# Substitutions in a minibinder against a Bradyrhizobium papain-like protease

The target is a papain-like cysteine protease family protein from an unclassified Bradyrhizobium, possibly a single domain of it.

Target sequence: MALAGFLQPLQPLATAPVNAAPAAGAAPTLAAVALTDFIVTPQEQAEWCWAAVSSSVGNFYGQASWTQCAVASAELTPLNCCGDAAAGDCNKPWRLDTALRSVGHFDRMTSASLAFDAVQAEINARRPVGCRIAWAGGGAHFVALGGWLIAGNGTQYVDVRDSFYGPTRKRFVDLVSAYKSPGDEWSHSYFTTDRAIAVAAAPSPDSDSPISA

Starting binder: NPNSKNFDYRALAEAASQRVREMRAVLSPDELEREIVELYRRILREFGEYLSPNFLRMYAGLMAEEANDEALSRRITARAMEALDEYLRAQQ

Predicted complex (target, then binder):
């Protein structure tokens, strides 16, 4: 990998003022719930947000142990994504619904964002929620929600667990329509479930449209 | 994409984020904006053939958020998207 030239100093002006932002005071919190034991690991391949979210959900519920490459191998049969195919044919957009099914914790998918109180209900029940973010310029990304918070001024936040950007707290309205820029859209939601709770038949995923990222 | 079979996109992402943090420590906001966009153009030139357009967009968001200022990040994202559009048109 040729990072050496990339790491050459960009030529600075002389010493510029250091931006030493004052320590922000914590906003009061009216209420919050967070799944502190729900960790979404960094995606191991450029296109593996689906593998990172699904394996992390599987490991959160703890009934089996998952790696991203194991989920990818299960999804992309007959490829061995834990070997040479990981950076090659396995490194491609894929579906979160089938990946969550492969780890045994898919409940259902909807073609819409959720209301904040629906997010609260899932998080309060200790169920992470998957989200597809459709970028304004095309393409998509999967993330998962692992918490919510209401600030003292009433502003609603969600804890986003993102395998590329890292964990972050976002205003709920921004998750819905401006995750990274205006016009990014929370297009689909993915409900998860404990395997024991999912004894009722899960609805089939929408098979006529591959909803991928 | 044989040259990119062993491409380490995570190392590139970490290097880009670290460079923006270094620049943020010493540059004014206007200079930081200009330098982040120029760094993004370098990523497009040097690594653009190894990553999907979707993922190149995600790199712009990564670098813009490291500016640690919402209004500045929006301006950087807009300019980076213009640079990405130019790059993609040149690739046909």
């Amino acid at each position: 990998m040729a990072l050496a030239g990339f790491l050459q100093p960009l030529q600075p002006l002389a010493t510029a003022p250091v931006n030493a932002a004052p320590a922000a005071g914590a906003a009061p919190t009216l209420a919050a719930v967070a799944l502190t034991d729900f960790i979404v690991t960094p995606q191991e391949q450029a296109e593996w947000c689906w593998a990172a979210v699904s394996s992390s959900v599987g490991n959160f519920y703890g009934q089996a142990s998952w790696t991203q490459c194991a989920v990818a191998s299960a999804e992309l049969t007959p490829l061995n994504c834990c070997g040479d195919a990981a950076a090659g044919d396995c490194n491609k957009p894929w579906r979160l619904d089938t990946a969550l099914r492969s780890v045994g914790h898919f409940d259902r998918m909807t073609s819409a964002s959720l209301a904040f109180d629906a997010v609260q209900a899932e998080i309060n029940a200790r169920r992470p929620v998957g989200c597809r973010i459709a970028w304004a310029g095309g393409g998509a990304h999967f993330v998962a929600l692992g918490g919510w918070l209401i600030a003292g001024n009433g502003t609603q936040y969600v804890d986003v667990r993102d395998s590329f950007y890292g964990p972050t707290r976002k205003r709920f309205v921004d998750l819905v329509s401006a995750y990274k820029s205006p016009g990014d859209e929370w297009s689909h939601s993915y409900f998860t479930t404990d395997r024991a709770i999912a004894v009722a038949a899960a609805p089939s995923p929408d098979s006529d449209s591959p909803i991928s990222a | 994409n044989p040259n990119s079979k062993n491409f380490d996109y995570r190392a590139l992402a970490e290097a880009a984020s670290q460079r923006v943090r270094e620049m943020r420590a010493v540059l004014s906001p206007d200079e930081l904006e200009r330098e982040i966009v120029e760094l993004y153009r370098r990523i497009l030139r040097e690594f653009g053939e190894y990553l999907s357009p979707n993922f190149l967009r995600m790199y712009a968001g990564l670098m813009a958020e490291e500016a640690n200022d919402e209004a500045l990040s929006r301006r950087i994202t807009a300019r980076a998207m213009e640079a990405l559009d130019e790059y993609l048109r040149a690739q046909q």

All structures and changes in binding described here were predicted by computation, and none was measured in the lab.

## 1. L62→P

L62→P, within the binding region of the binder, was predicted to strongly disfavor binding. In helix 4, L62 had packed against target F164 and Y165, whereas the mutant could not be placed reliably on the target. Proline lacks both leucine's reach and a backbone NH, so it probably weakened the packing and distorted the helix.

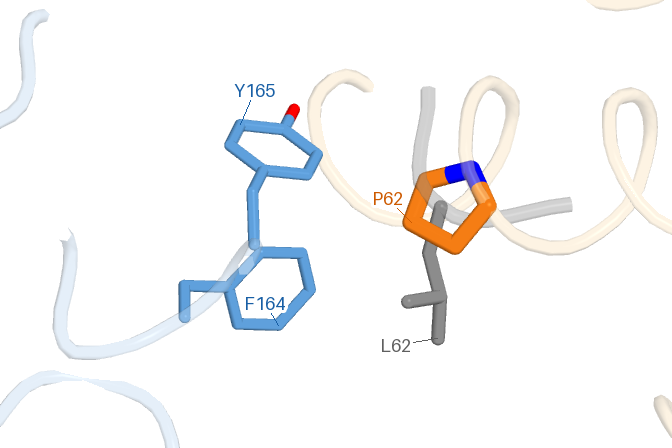
L62→P beside target F164 and Y165, with the old side chain gray, the new one orange and target residues blue. Dashes in these pictures mark polar contacts in a single prediction; only those that persist from model to model count as bonds in the text.

## 2. Y59→F

All told, the Y59→F mutant was predicted to bind much more weakly. Y59, in binder helix 4, had rested against target F164, and removing its hydroxyl left the binding mode uncertain. Phenylalanine keeps the ring, so that contact does not explain the loss.

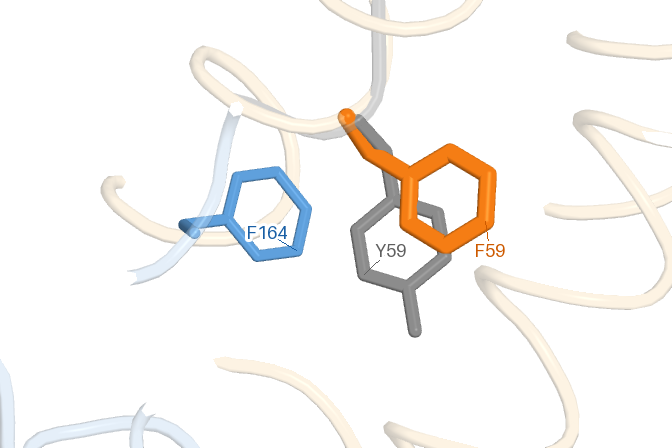
Y59→F near target F164, with the mutant overlaid on the earlier design's pose.

## 3. R74→I

With R74→I, the predicted affinity fell sharply, and no dependable complex emerged. R74, in binder helix 5, had sat close to the like charge of target R171. Removing that repulsion might have been expected to help, but a branched hydrophobic residue may be a poor fit for these charged surroundings.

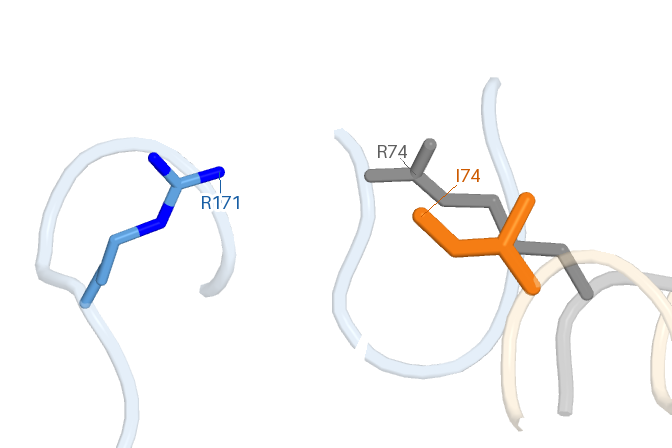
R74→I near target R171.

## 4. F55→A

Under F55→A, predicted binding was far worse. F55, in binder helix 4, had packed against target A46 and F164, and the mutant had no well-defined position on the target. Alanine was probably too small to fill this hydrophobic space.

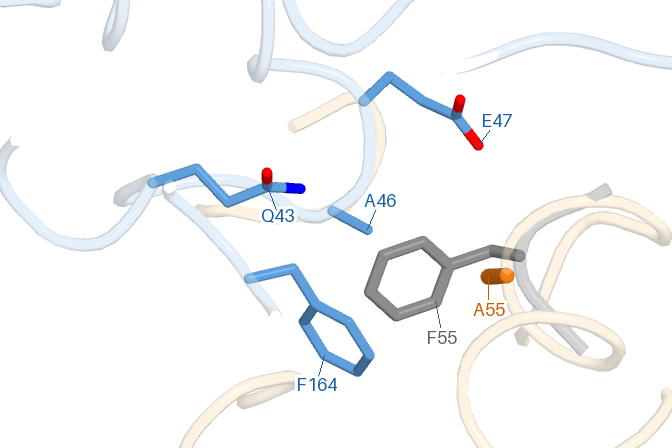
F55→A overlaid on the earlier design's pose, with target Q43, A46, E47 and F164.

## 5. E65→D

The E65→D mutant's engagement with the target was predicted to intensify. E65, in binder helix 4, had packed against target K180 and formed a salt bridge with it. Aspartate kept only the bridge, perhaps holding it with less side-chain freedom to give up. This mutant replaced the starting binder as the best design so far.

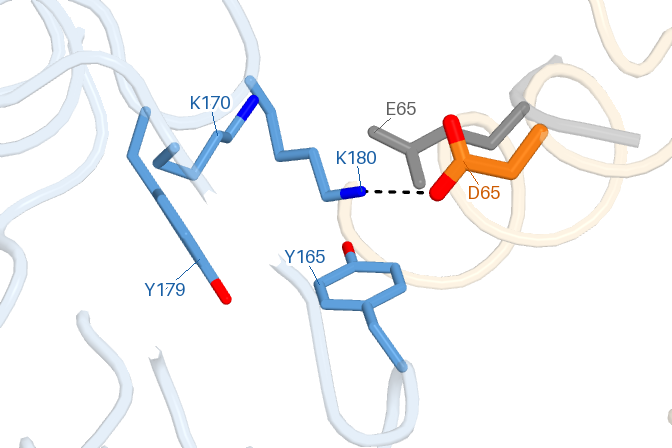
E65→D among target Y165, K170, Y179 and K180.

## 6. Y9→H

Y9→H, in the binder's helix 2, was predicted to weigh heavily against binding. Y9 had hydrogen-bonded to the backbone of target Q43 and packed against Q45, A46 and F164. The histidine mutant gave no trustworthy complex, suggesting that a smaller, more polar ring could not cover this patch.

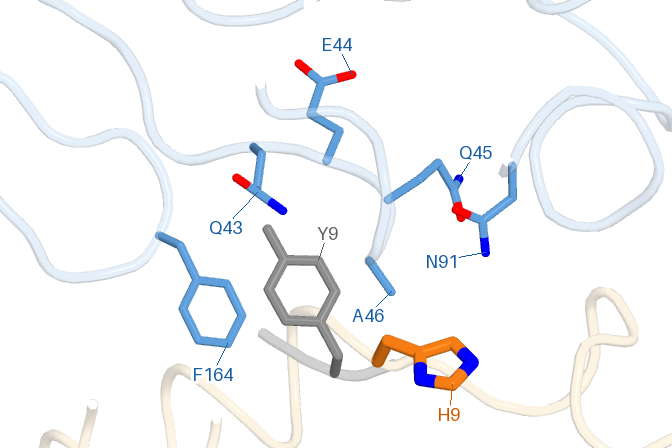
Y9→H with target Q43, E44, Q45, A46, N91 and F164.

## 7. R10→V

Overall, the R10→V mutant was expected to bind far more weakly, and its placement was uncertain. R10, in binder helix 2, had only grazed target Q43 and E44, too little contact to explain the result. Valine's low helix propensity or the lost positive charge may have contributed.

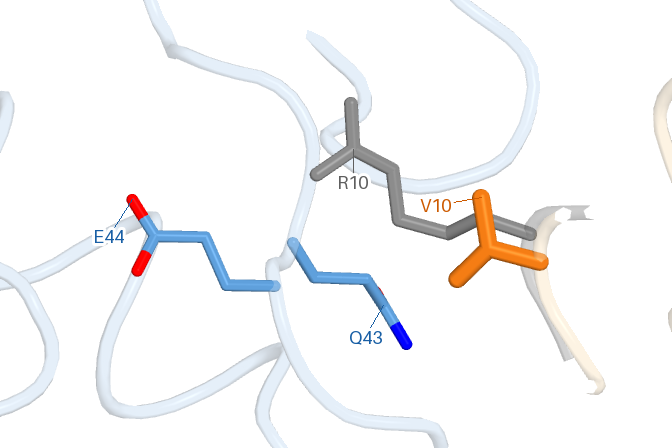
R10→V near target Q43 and E44, superimposed on the earlier design's pose.

## 8. E22→P and D65→E

With E22→P and D65→E, the modelled affinity dropped steeply. Binder position 22, in helix 2, had no persistent target contact before or after, and E65 kept the salt bridge to target K180. However, the binder shifted, losing the salt bridges from its E70 to target R171 and from its R74 to target D174. Proline may have bent the helix, but this mutant could not separate the two substitutions.

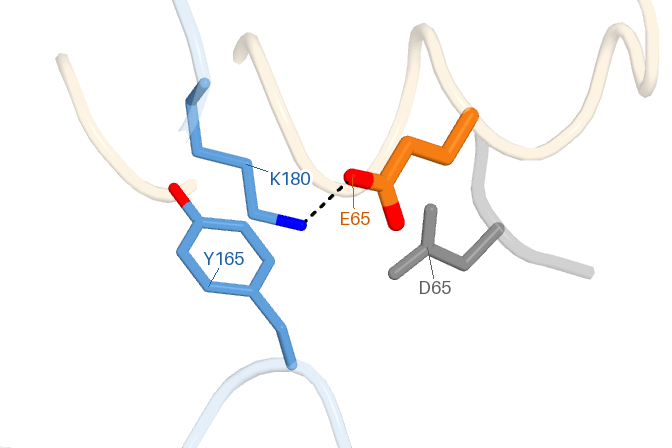
D65→E beside target Y165 and K180.

## 9. R42→M and R57→M

Under R42→M and R57→M, computed binding was much worse, and the binder moved on the target. R42, in helix 3, had packed against target F6 and hydrogen-bonded to its backbone, while M42 lay against target M1 instead. In helix 4, M57 retained the packing of R57 on target W135 but lost its salt bridge to D184. Methionine can mimic arginine's aliphatic stem but not its charged tip, which probably mattered at one or both sites.

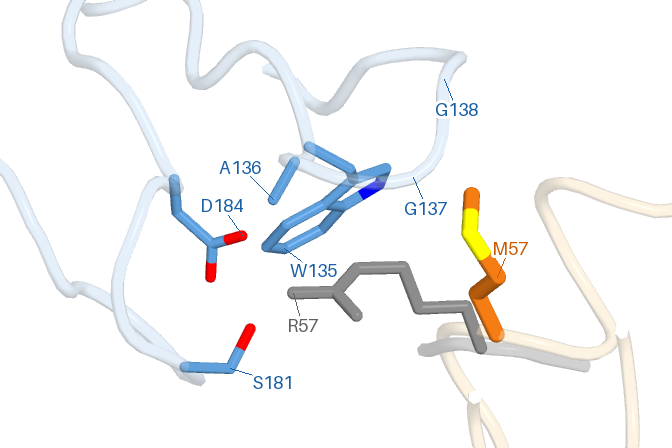
R57→M with target W135, A136, G137, G138, S181 and D184.

## 10. T77→V

The T77→V mutant was predicted to engage the target more firmly. T77, in binder helix 5, had only brushed target K180 and S181, whereas V77 packed against S181. Elsewhere, binder N3 gained a hydrogen bond to target E47, and binder L12 met target F6. Exchanging a hydroxyl for a methyl may have improved the local packing. This became the best design so far, carrying D65 and V77.

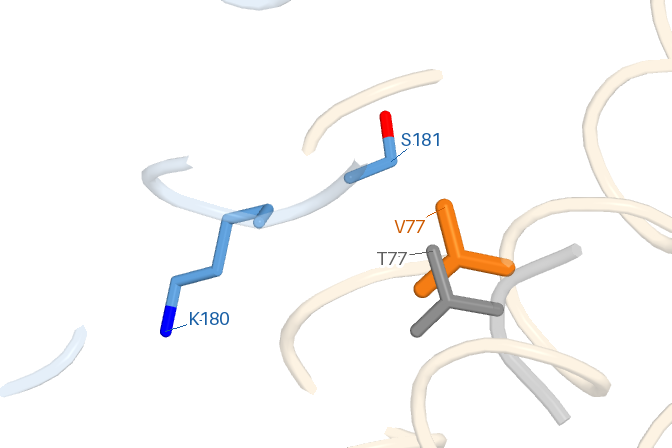
T77→V next to target K180 and S181.

## 11. D65→E

D65→E, this time alone, was predicted to disfavor binding markedly. Glutamate kept the salt bridge to target K180, packed against that lysine and added a bridge to K170. Meanwhile, binder N3 lost its hydrogen bond to target E47, and binder R74 its bridge to target D174. Extra local contacts were thus no guarantee of improvement. Together with mutants 5 and 8, this suggested that the shorter acid better suited the spacing between the proteins.

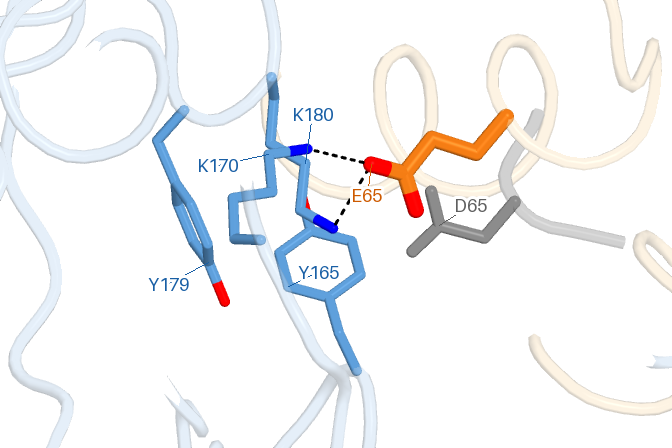
D65→E among target Y165, K170, Y179 and K180.

## 12. F47→A

On balance, the F47→A mutant was predicted to bind much less tightly. F47, in binder helix 3, had packed against L3 and F6 near the target's N-terminus, and without its ring no reliable binding mode was found. Alanine probably left these hydrophobic residues without enough surface to rest on.

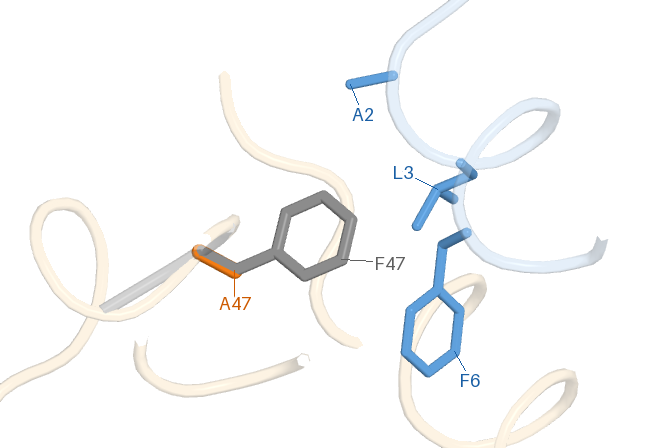
F47→A near target A2, L3 and F6, with the mutant placed in the earlier design's pose.

## 13. N54→M

With N54→M, the expected affinity fell substantially. N54, in binder helix 4, had hydrogen-bonded to target W135 and the backbone of A140 while packing against G139. Methionine packed against W135 and G139 but made neither bond. Binder A15 gained contact with target F6, while binder N3 and V77 lost theirs with target E47 and S181. The site appeared to need a small polar group more than added hydrophobic bulk.

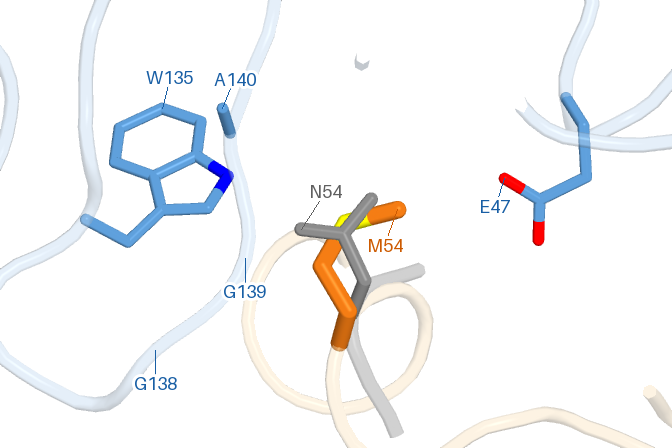
N54→M with target E47, W135, G138, G139 and A140.

## 14. L39→M and I43→V

Under L39→M and I43→V, predicted binding was far poorer, with no convincing arrangement of the complex. Both original residues, in binder helix 3, had packed against target F6. The replacements were still hydrophobic, so the fit around that ring may depend on shape, although either substitution could have been responsible.

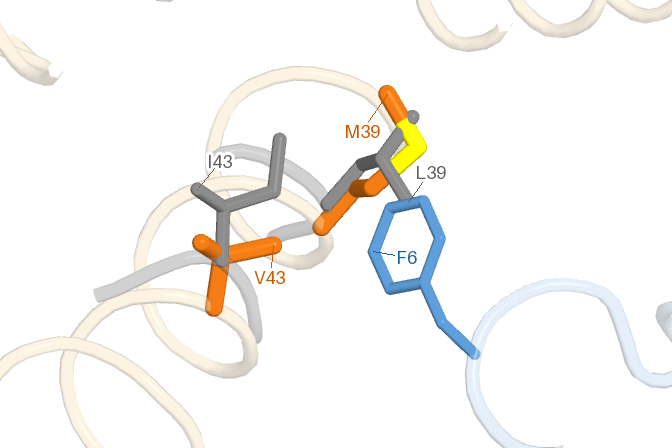
L39→M and I43→V around target F6, overlaid on the earlier design's pose.

## 15. A25→I and E70→Q

The engagement of the A25→I, E70→Q mutant was predicted to fade considerably. A25, in binder helix 2, had scarcely reached target V18. E70, in helix 5, had formed a salt bridge with target R171, despite the nearby like charge of D174. Neither replacement held a lasting target contact, and binder N3 and V77 again lost theirs. The missing salt bridge was a plausible cause, though E70→Q was not tested alone.

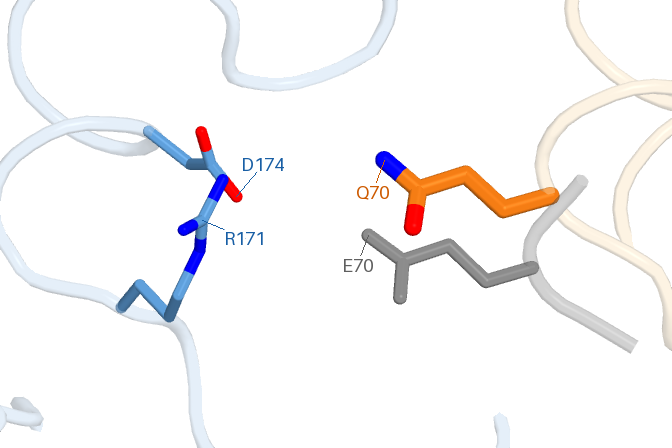
E70→Q near target R171 and D174.

## 16. F55→M and G61→Y

F55→M and G61→Y, both in the binder's helix 4, were together predicted to favor binding. M55 preserved the packing on target A46 and F164. G61 had hardly reached target Y165, but Y61 packed against W135, Y165, K180 and S181. Binder Y9 also gained packing on target Q43, while the binder-to-target contacts N3–E47, R74–D174 and V77–S181 disappeared, suggesting they were dispensable.

Filling the space beside the target's aromatic rings was a likely source of the gain, but neither substitution was isolated. Both joined D65 and V77 in the best design so far.

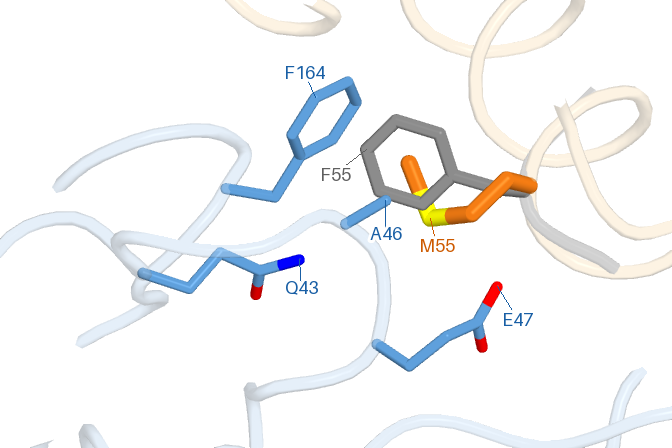
F55→M with target Q43, A46, E47 and F164.

## 17. Y9→W and Y61→F

All told, the Y9→W, Y61→F mutant was predicted to bind about as well as the best design so far. W9 kept the packing on target Q43, Q45, A46 and F164 but lacked the hydrogen bond to the Q43 backbone. F61 still met target W135, Y165 and K180, though not S181.

The binder shifted, bringing its N3 and K5 against target E47 and A87, while its A13, A15 and M23 left target F164, L7 and L10. Large aromatic rings seemed acceptable at both positions, although opposing effects could have cancelled. Neither substitution was carried forward.

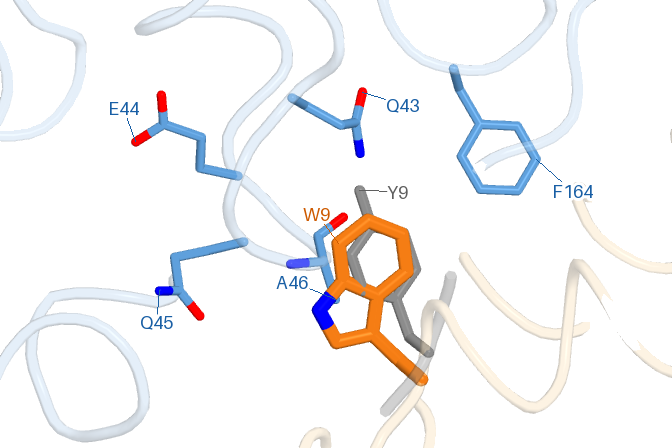
Y9→W with target Q43, E44, Q45, A46 and F164.

## The final design and what the target wants

The best design overall was mutant 16, carrying F55→M, G61→Y, E65→D and T77→V. It was predicted to bind far better than the starting binder, and its interface was modelled with confidence.

Final binder: NPNSKNFDYRALAEAASQRVREMRAVLSPDELEREIVELYRRILREFGEYLSPNMLRMYAYLMADEANDEALSRRIVARAMEALDEYLRAQQ

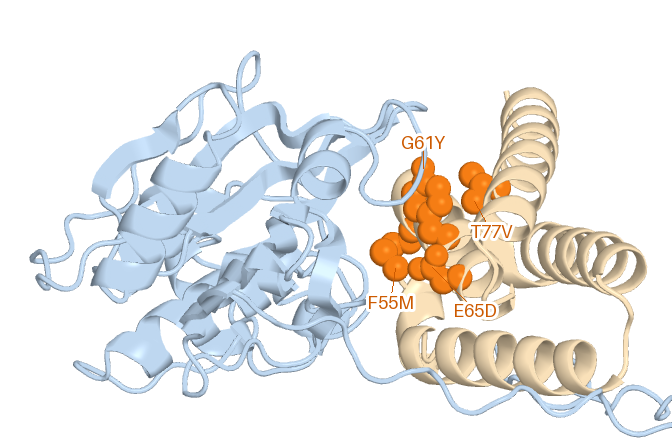
The final complex, with the target pale blue, the binder pale orange and side chains that differ from the start as orange spheres.

The predictions favored a helix 4 that covered target W135, H141, F164 and Y165 with substantial hydrophobic side chains: binder M55, M58, Y59, Y61 and L62. Position 55 needed bulk, 59 preferred tyrosine to phenylalanine, and 61 accommodated an aromatic ring. Binder position 9 favored a large aromatic against target Q43, Q45, A46 and F164. A second hydrophobic patch, binder L39, I43 and F47, held target F6 and appeared sensitive to size and shape.

Among polar contacts, the predictions favored binder N54 for hydrogen bonds to target W135 and A140, and aspartate over glutamate at 65, opposite target K180. Paired substitutions gave less direct support for binder E70 opposite target R171, and for R42 and R57, which ended up hydrogen-bonded to the target backbone at G5 and F6 and at G137 and G138, respectively. Valine was preferred to threonine at binder position 77.

The predictions argued against proline within the binder's helices, shrinking its hydrophobic anchors, and replacing its hydrogen-bonding or charged groups with plain hydrocarbon at positions such as 10, 54 and 74, even where their contacts looked marginal or unfavorable.